Q: What chemical problem does this site pose?

A: The target, an endonuclease/exonuclease/phosphatase domain-containing protein from Ancylostoma, presents strand and loop backbone among hydrophobic and charged side chains. A binder has to cover the greasy parts without leaving buried polar groups unpaired. All structures and binding outcomes here are computed, not measured.

Q: The target sequence is MMTICTFNARTLASEASIEDLMVQARKIRYDVIGLTETRRHRPLNATFDTGEELFLGTCDSRGVGGVGVLVNTNLAMNIDSFEQLTTRIGRLRLRRCGSMLFLTVFVA

The starting nanobody is QVQLQESGGGLVQTGGSLRLSCKASGRISSLTFMAWSRQAPGKQREFVASINSRGDRTYYSGSVKGRFTVSRDNAKETVYLQMNDLKPEDSAVYYCAATDGRVTYDDDDSYKYWGRGTQVTVSS

Predicted starting complex, target first:
């Protein structure tokens, strides 16, 4: 059973805000956290020493929106791709171990 | 405090292989990530590959994925880059890099320690 959460980040434009996200995420059970209102002008991918992977897309020219995803360590090896479809919609594809099937998670 | 020394560079023909080594002066088990970057003349330094402290997670740039393999041997305090199916565009100075930080981003600013580099030249 996969636990998927959503979180309105209000901003993930700084290292401090990313650190705050990780402190809060590690307090809860999750496999995937969908992130909204990330408000970054450039995409950012991060890999943590504990194994989590973070993918952040971009906001629009006015600084509005932005989506991303945080994938917990237990699923990091299953990541196929993350794609930002719009400033408000992201797609995470996960490969099941030992399977040709994908699980697709949309963030909105 | 950590010193990194690359070796194994040289001249190789297109389609050939090389194995780079990076030896650390300190214990590499205390380094959370080790990486390879490269810089061709007139270009920005670019990420090539990285490996976590346990050696069970590896990361590759799209331009090298499927051709290069990063690995580590903690007993020898060494990280390796096996480069197969080499192309002229792989010609560059290859740098070993490392950090004890808890996170790496997809840029070079995350790494604290850098080697002096080893030249790889791929002839046509």
């Amino acid at each position: 059973m996969m636990t998927i959460c959503t979180f309105n980040a209000r901003t993930l434009a700084s290292e401090a805000s990313i650190e705050d996200l990780m402190v809060q995420a590690r307090k809860i059970r999750y496999d995937v956290i969908g992130l909204t209102e990330t408000r970054r002008h450039r995409p950012l991918n991060a890999t943590f020493d504990t194994g989590e992977e973070l993918f952040l897309g971009t906001c629009d020219s006015r600084g509005v929106g932005g989506v991303g995803v945080l994938v917990n360590t237990n699923l990091a090896m299953n990541i196929d791709s993350f794609e930002q479809l719009t400033t408000r919609i992201g797609r995470l594809r996960l490969r099941r171990c030992g399977s040709m099937l994908f699980l697709t998670v949309f963030v909105a | 405090q950590v010193q990194l020394q690359e070796s194994g560079g040289g001249l190789v023909q297109t389609g050939g292989s090389l194995r780079l080594s990076c030896k650390a002066s300190g214990r590499i088990s205390s380094l959370t990530f080790m990486a390879w970057s490269r810089q061709a003349p007139g270009k920005q330094r670019e990420f090539v590959a990285s490996i976590n402290s346990r050696g069970d997670r590896t990361y590759y740039s799209g331009s090298v994925k499927g051709r290069f393999t990063v690995s580590r041997d903690n007993a020898k305090e060494t990280v390796y880059l096996q480069m197969n199916d080499l192309k002229p565009e792989d010609s560059a100075v290859y740098y070993c890099a490392a950090t004890d930080g808890r996170v790496t981003y997809d840029d070079d600013d995350s790494y604290k320690y850098w080697g002096r580099g080893t030249q790889v030249t791929v002839s046509s």

With each chain numbered sequentially, where do they meet?

A: The binder's CDR3 runs along target residues 44 to 49, with CDR1 and CDR2 alongside. Mutations are always in the binder, and each candidate is built on and compared with the best design so far.

Q: What does Asp106Tyr do in CDR3?

A: It is predicted to be harmful. Asp106 rests against target Asn45, and their backbones share a hydrogen bond. With tyrosine, no reliable pose emerges, perhaps because the ring is too bulky here.

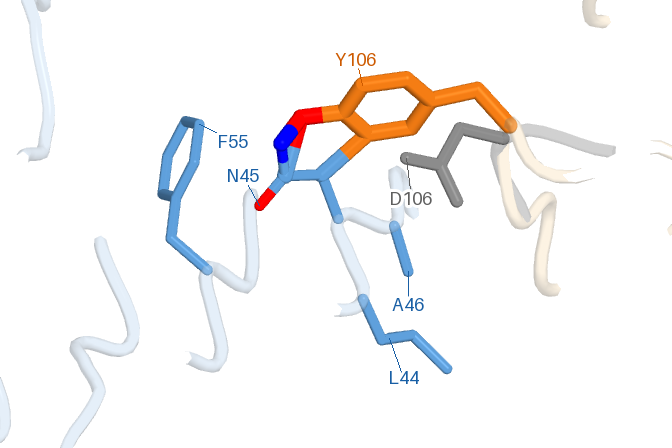
Asp106Tyr near target Leu44, Asn45 and Ala46, with the old side chain gray, the new one orange and target residues blue. Each close-up shows one of several predicted models, with close polar atoms joined by dashes; the text follows the consensus of the predictions, so the two can differ.

Q: And Tyr105His, next door?

A: Predicted affinity falls. Tyr105 lies against target Glu15, Leu44 and Ala46, whereas the histidine candidate cannot be placed confidently. A smaller, more polar ring may cover the leucine and alanine poorly.

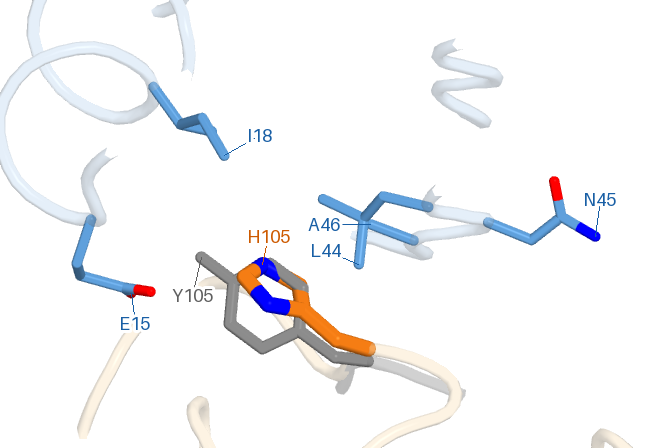
Tyr105His near target Glu15, Leu44 and Ala46.

Q: What about Asp106Asn?

A: This is expected to enhance affinity, and it is kept. Position 106 gives up target Asn45 and only grazes Thr47, while binder Tyr59 loses its contact with Thr47. Those losses don't explain the gain, but shedding a negative charge without adding bulk may suit this acidic site.

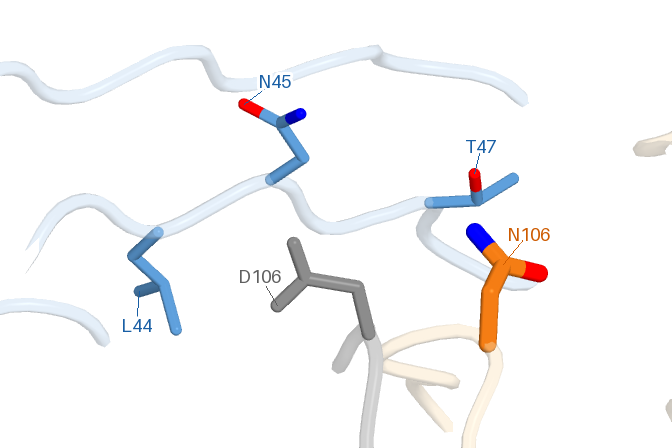
Asp106Asn near target Leu44, Asn45 and Thr47.

Q: How do Thr32Leu in CDR1 and Val103Phe in CDR3 fare?

A: The pair is predicted to reduce affinity. Leu32 touches target Asp49 as threonine did. Phe103 keeps target Phe48 but trades Ala46 for Glu15, Ile18 and Glu19. Binder Asn52 and Ser53 gain hydrogen bonds to Asp49, while Arg102 stops leaning on it and Arg57 leaves target Ala76. The ring may shift the fit, though either mutation could be responsible.

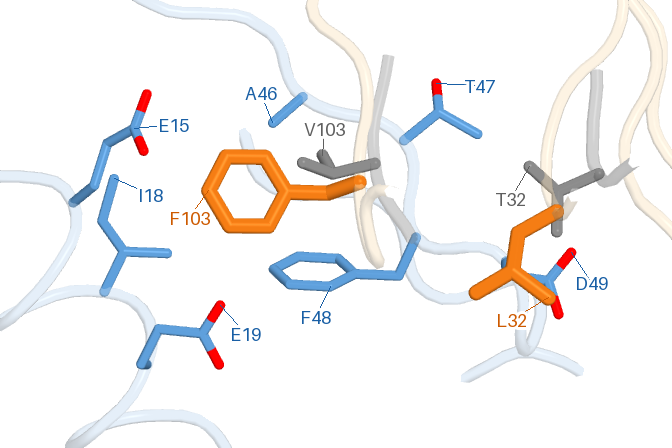
Val103Phe and Thr32Leu near target Glu15, Ile18, Phe48 and Asp49.

Q: And Arg102Glu with Thr104Val?

A: Predicted affinity falls sharply. Arg102 had a salt bridge and a backbone hydrogen bond with target Asp49, and Thr104 paired with the backbone of Thr47. No dependable pose remains. Repulsion between glutamate and Asp49 is a plausible cause, although it isn't isolated.

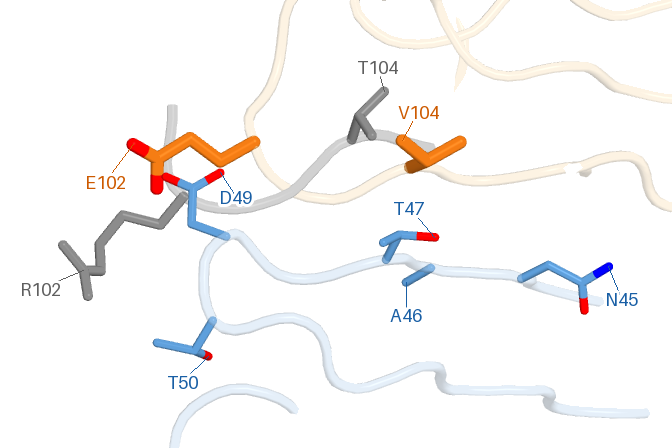
Arg102Glu and Thr104Val near target Thr47 and Asp49.

Q: What comes of Phe33Ile with Val103Ser?

A: They are predicted to be very damaging, leaving no trustworthy pose. Phe33 in CDR1 spanned target Thr47, Phe48 and Asp49, while Val103 touched Ala46 and Phe48. Together, the mutations probably strip hydrophobic cover from Phe48.

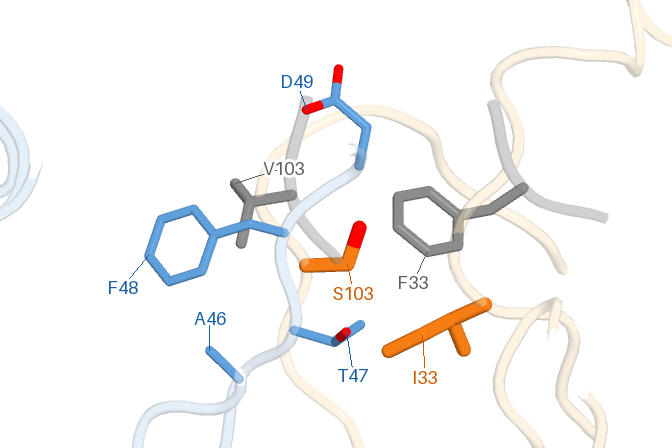
Val103Ser and Phe33Ile near target Ala46, Thr47, Phe48 and Asp49.

Q: What about Gly55Asn in CDR2 with Val103Ile?

A: Predicted affinity rises, and both are carried forward. Asn55 brushes target Gly51, where glycine had no steady contact. Ile103 keeps Phe48 but lets go of Ala46. Elsewhere in the binder, Asn52 hydrogen-bonds to the target's Asp49 backbone, Arg54 settles against Asp49, and Tyr59 regains Thr47. The pair may seat CDR2 better.

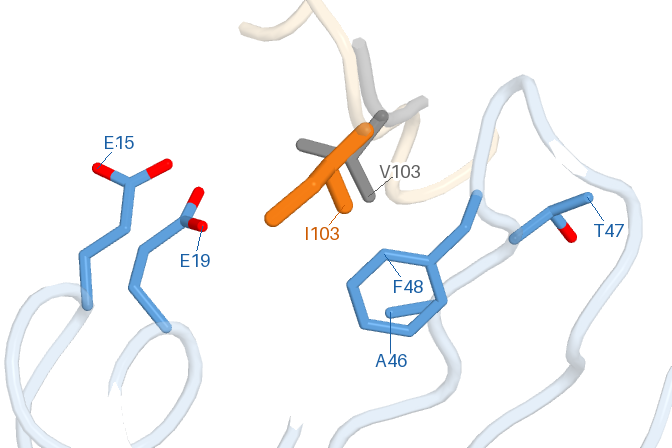
Val103Ile near target Ala46, Thr47 and Phe48.

Q: And Thr104Val with Tyr105Phe?

A: They are predicted to be tolerated, with no clear gain, so neither is adopted. Val104 loses threonine's packing on target Thr47 but keeps the backbone bond. Phe105 covers Leu44 and Ala46 as tyrosine did, and binder Asn106 pairs with target Asn45. Neither hydroxyl seems essential here.

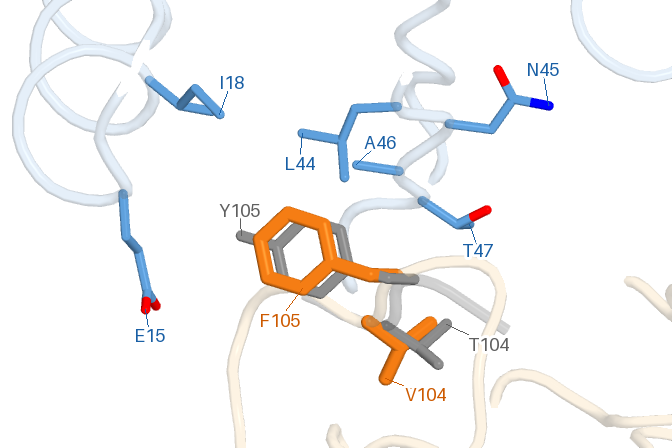
Tyr105Phe and Thr104Val near target Leu44, Ala46 and Thr47.

Q: What if Thr104Val comes with Gly101Arg?

A: That combination is predicted to be advantageous and becomes the best design so far. Gly101 hardly reached target Asp49, but arginine forms a salt bridge with Glu15. Val104 retains the backbone bond to Thr47. The new charge pair is the likelier contributor, though arginine is not tested alone.

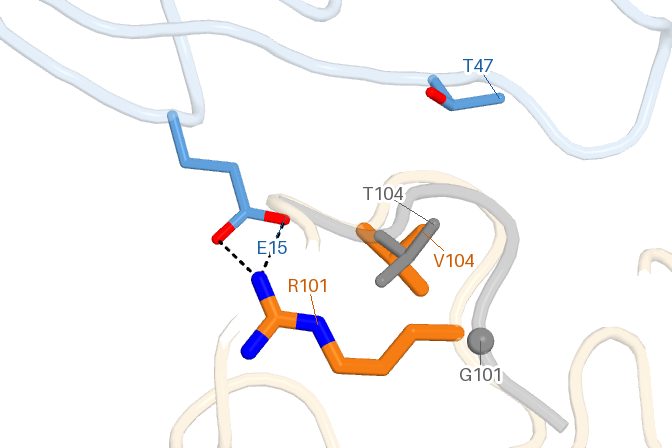
Thr104Val and Gly101Arg near target Glu15 and Thr47.

Q: How do Arg101Asn and Tyr105Val compare?

A: They are expected to reduce affinity. Asn101 loses the bridge to target Glu15 and finds no steady partner. Val105 touches Leu44 but no longer Ala46. Either loss could matter.

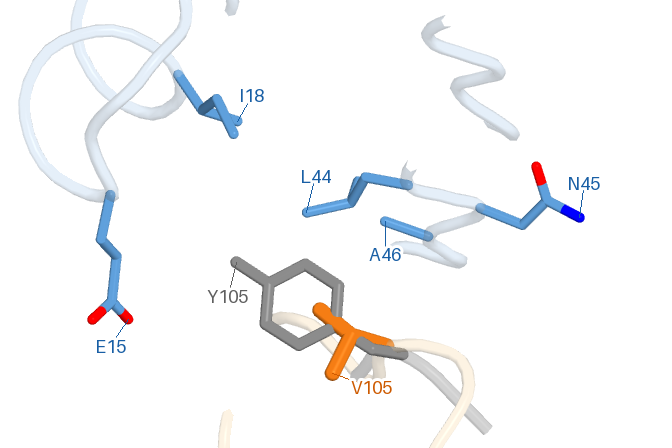
Tyr105Val near target Glu15, Leu44 and Ala46.

Q: And Tyr105Val with Tyr59Asn in CDR2?

A: Predicted affinity drops. Asn59 only skims target Thr47, where tyrosine lay against it. Val105 reaches both Leu44 and Ala46 this time, but the two smaller side chains presumably bury less surface than the rings did.

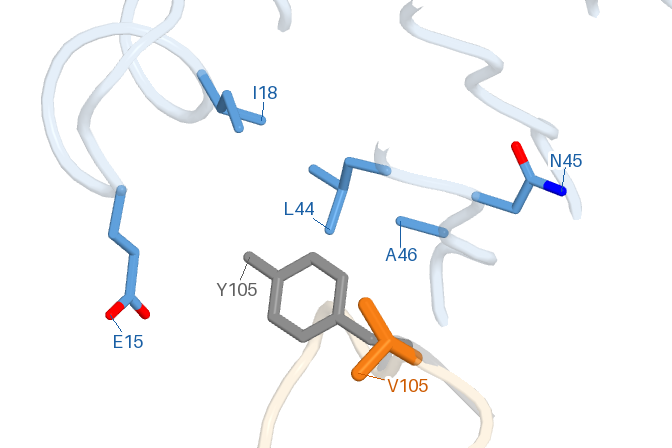
Tyr105Val near target Leu44, Asn45 and Ala46.

Q: What do Thr99Lys and Ser110Asp do in CDR3?

A: They are predicted to be very harmful. Neither original residue has a steady target contact, yet the candidate has no credible pose. Contacts don't explain this; the new charges may disturb the loop's shape.

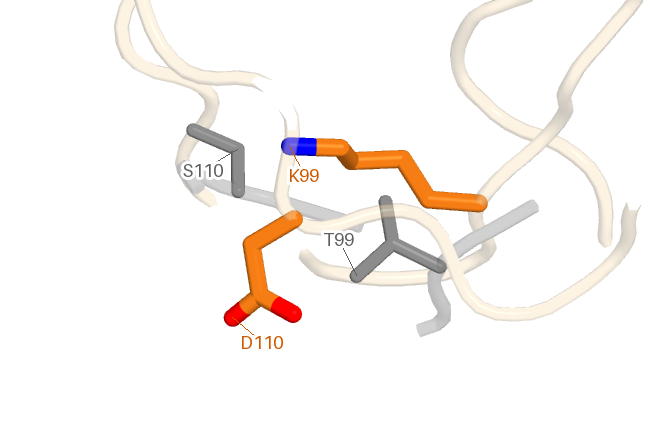
Thr99Lys and Ser110Asp, with no target residue close enough to be drawn.

Q: What about Phe33Tyr with Arg102Lys?

A: A large fall in affinity is predicted. Tyr33 adds hydrogen bonds to target Thr47 and the Phe48 backbone but no longer presses on Asp49. Lys102 keeps arginine's contacts with Asp49 and avoids its closeness to the positive target Arg26. Binder Tyr59 gains a bond to target Glu53, while Asn52 loses its bond to Asp49. The added hydroxyl may displace CDR2, but lysine could share the blame.

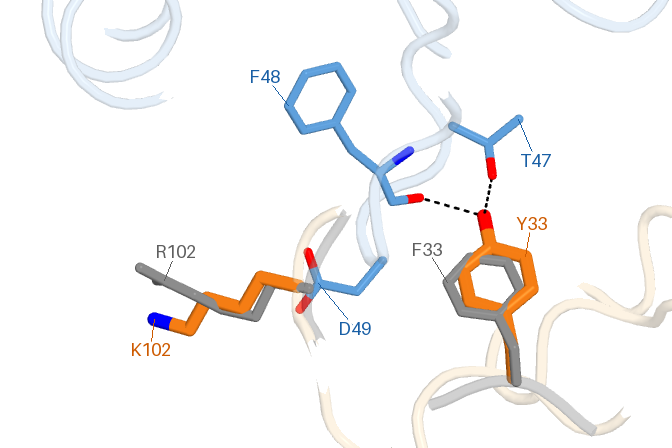
Phe33Tyr and Arg102Lys near target Thr47, Phe48 and Asp49.

Q: And Asn52Arg with Asp108Glu?

A: These are predicted to be damaging. Arg52 keeps the bond to the target's Asp49 backbone and also presses on that residue, while binder Arg54 loses its packing and salt bridge there. Position 108 has no steady contact either way. Crowding around Asp49 is a possible cause.

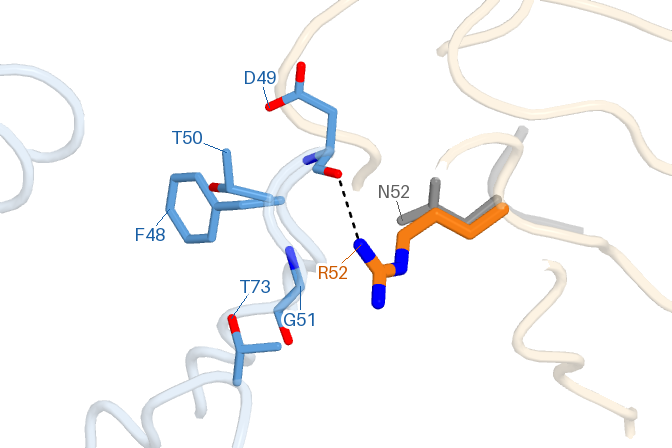
Asn52Arg near target Phe48, Asp49 and Thr50.

Q: What happens with Asn55Gly and Ile103Val?

A: Predicted affinity falls steeply. These restore the starting residues: Gly55 loses the light touch on target Gly51, and Val103 holds Ala46 as well as Phe48. Binder Arg54 loses its hold on Asp49, supporting the idea that the Asn55 and Ile103 pair helps position CDR2.

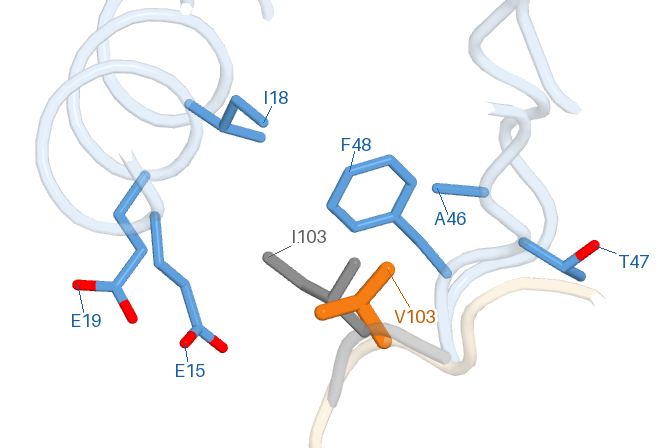
Ile103Val near target Ala46, Thr47 and Phe48.

Q: And Asn52His alone?

A: It is expected to reduce affinity greatly. Like arginine, histidine keeps the bond to the target's Asp49 backbone and adds packing, while binder Arg54 loses its contacts there. With only one mutation involved, this suggests that position 52 has little room for anything larger than asparagine.

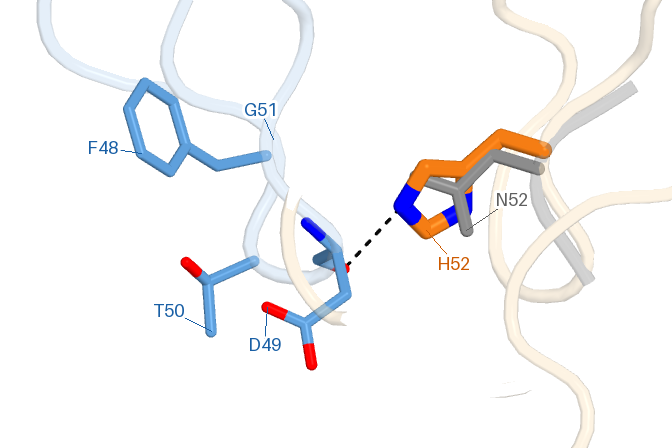
Asn52His near target Phe48, Asp49 and Gly51.

Q: How does Phe33Trp with Tyr59Asn fare?

A: The pair is predicted to be severely damaging. Trp33 keeps target Thr47 and Asp49 but loses Phe48. Asn59 replaces packing on Thr47 with a hydrogen bond, and binder Arg54 no longer rests on Asp49. The larger ring may fit badly, though Tyr59Asn may also contribute.

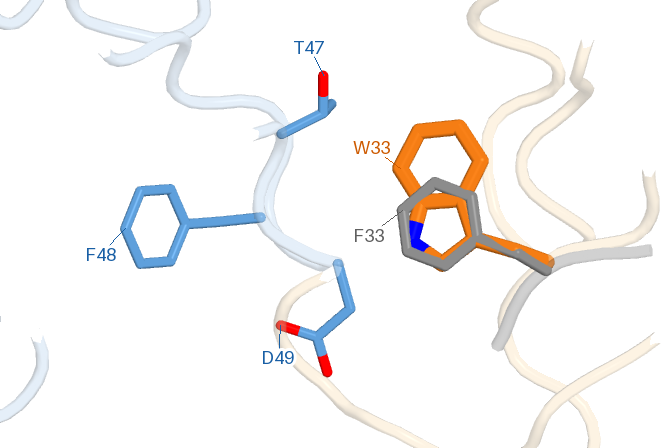
Phe33Trp near target Thr47, Phe48 and Asp49.

Q: What about Ser53Arg with Asp108Thr?

A: They are predicted to be helpful, and both are kept. Neither position has a steady target contact before or after, but binder Ile103 now touches target Glu15 and Tyr105 hydrogen-bonds to it. The effect seems indirect, perhaps because a more positive binder suits the acidic surface.

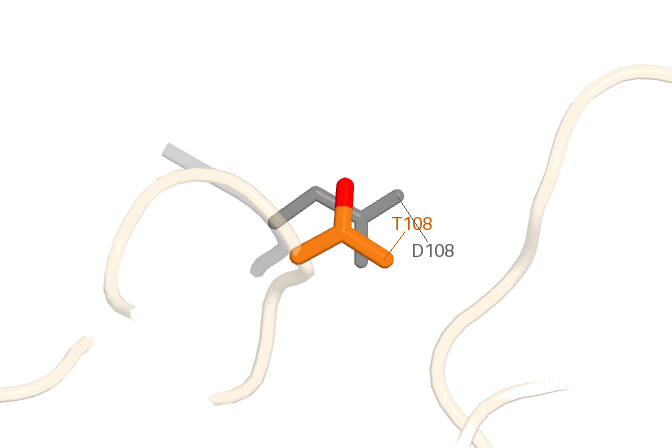
Asp108Thr, with no target residue close enough to be drawn.

Q: Which design is best overall?

A: That last candidate, which carries Ser53Arg, Gly55Asn, Gly101Arg, Val103Ile, Thr104Val, Asp106Asn and Asp108Thr. Its predicted affinity is far above the start's, and its modelled interface is moderately confident.

Its sequence is QVQLQESGGGLVQTGGSLRLSCKASGRISSLTFMAWSRQAPGKQREFVASINRRNDRTYYSGSVKGRFTVSRDNAKETVYLQMNDLKPEDSAVYYCAATDRRIVYNDTDSYKYWGRGTQVTVSS

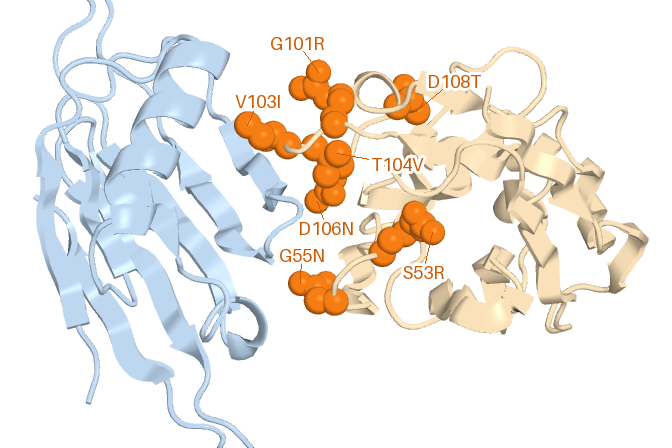
The final complex, with the target pale blue, the binder pale orange and side chains that differ from the start as orange spheres.

Q: What does this target want from a binder?

A: The predictions favor a CDR3 whose backbone pairs with target Asp49 and Thr47 through positions 102 and 104. They favor Phe33 and Ile103 covering target Phe48, a hydrophobic ring at 105 over Leu44 and Ala46, and Tyr59 against Thr47. Among polar residues, they prefer Arg101 facing target Glu15, Arg102 beside Asp49, a compact Asn52 bonding to the Asp49 backbone, and a small, neutral side chain at 106.

They disfavor added negative charge near the site, extra bulk at 52 or 106, and histidine or valine at 105. Candidates that replace Phe33, or put phenylalanine or serine at 103, are also predicted to bind less well, though that evidence comes from paired mutations. An extra hydrogen bond or contact is no assurance of higher predicted affinity, especially when it displaces a neighbor's.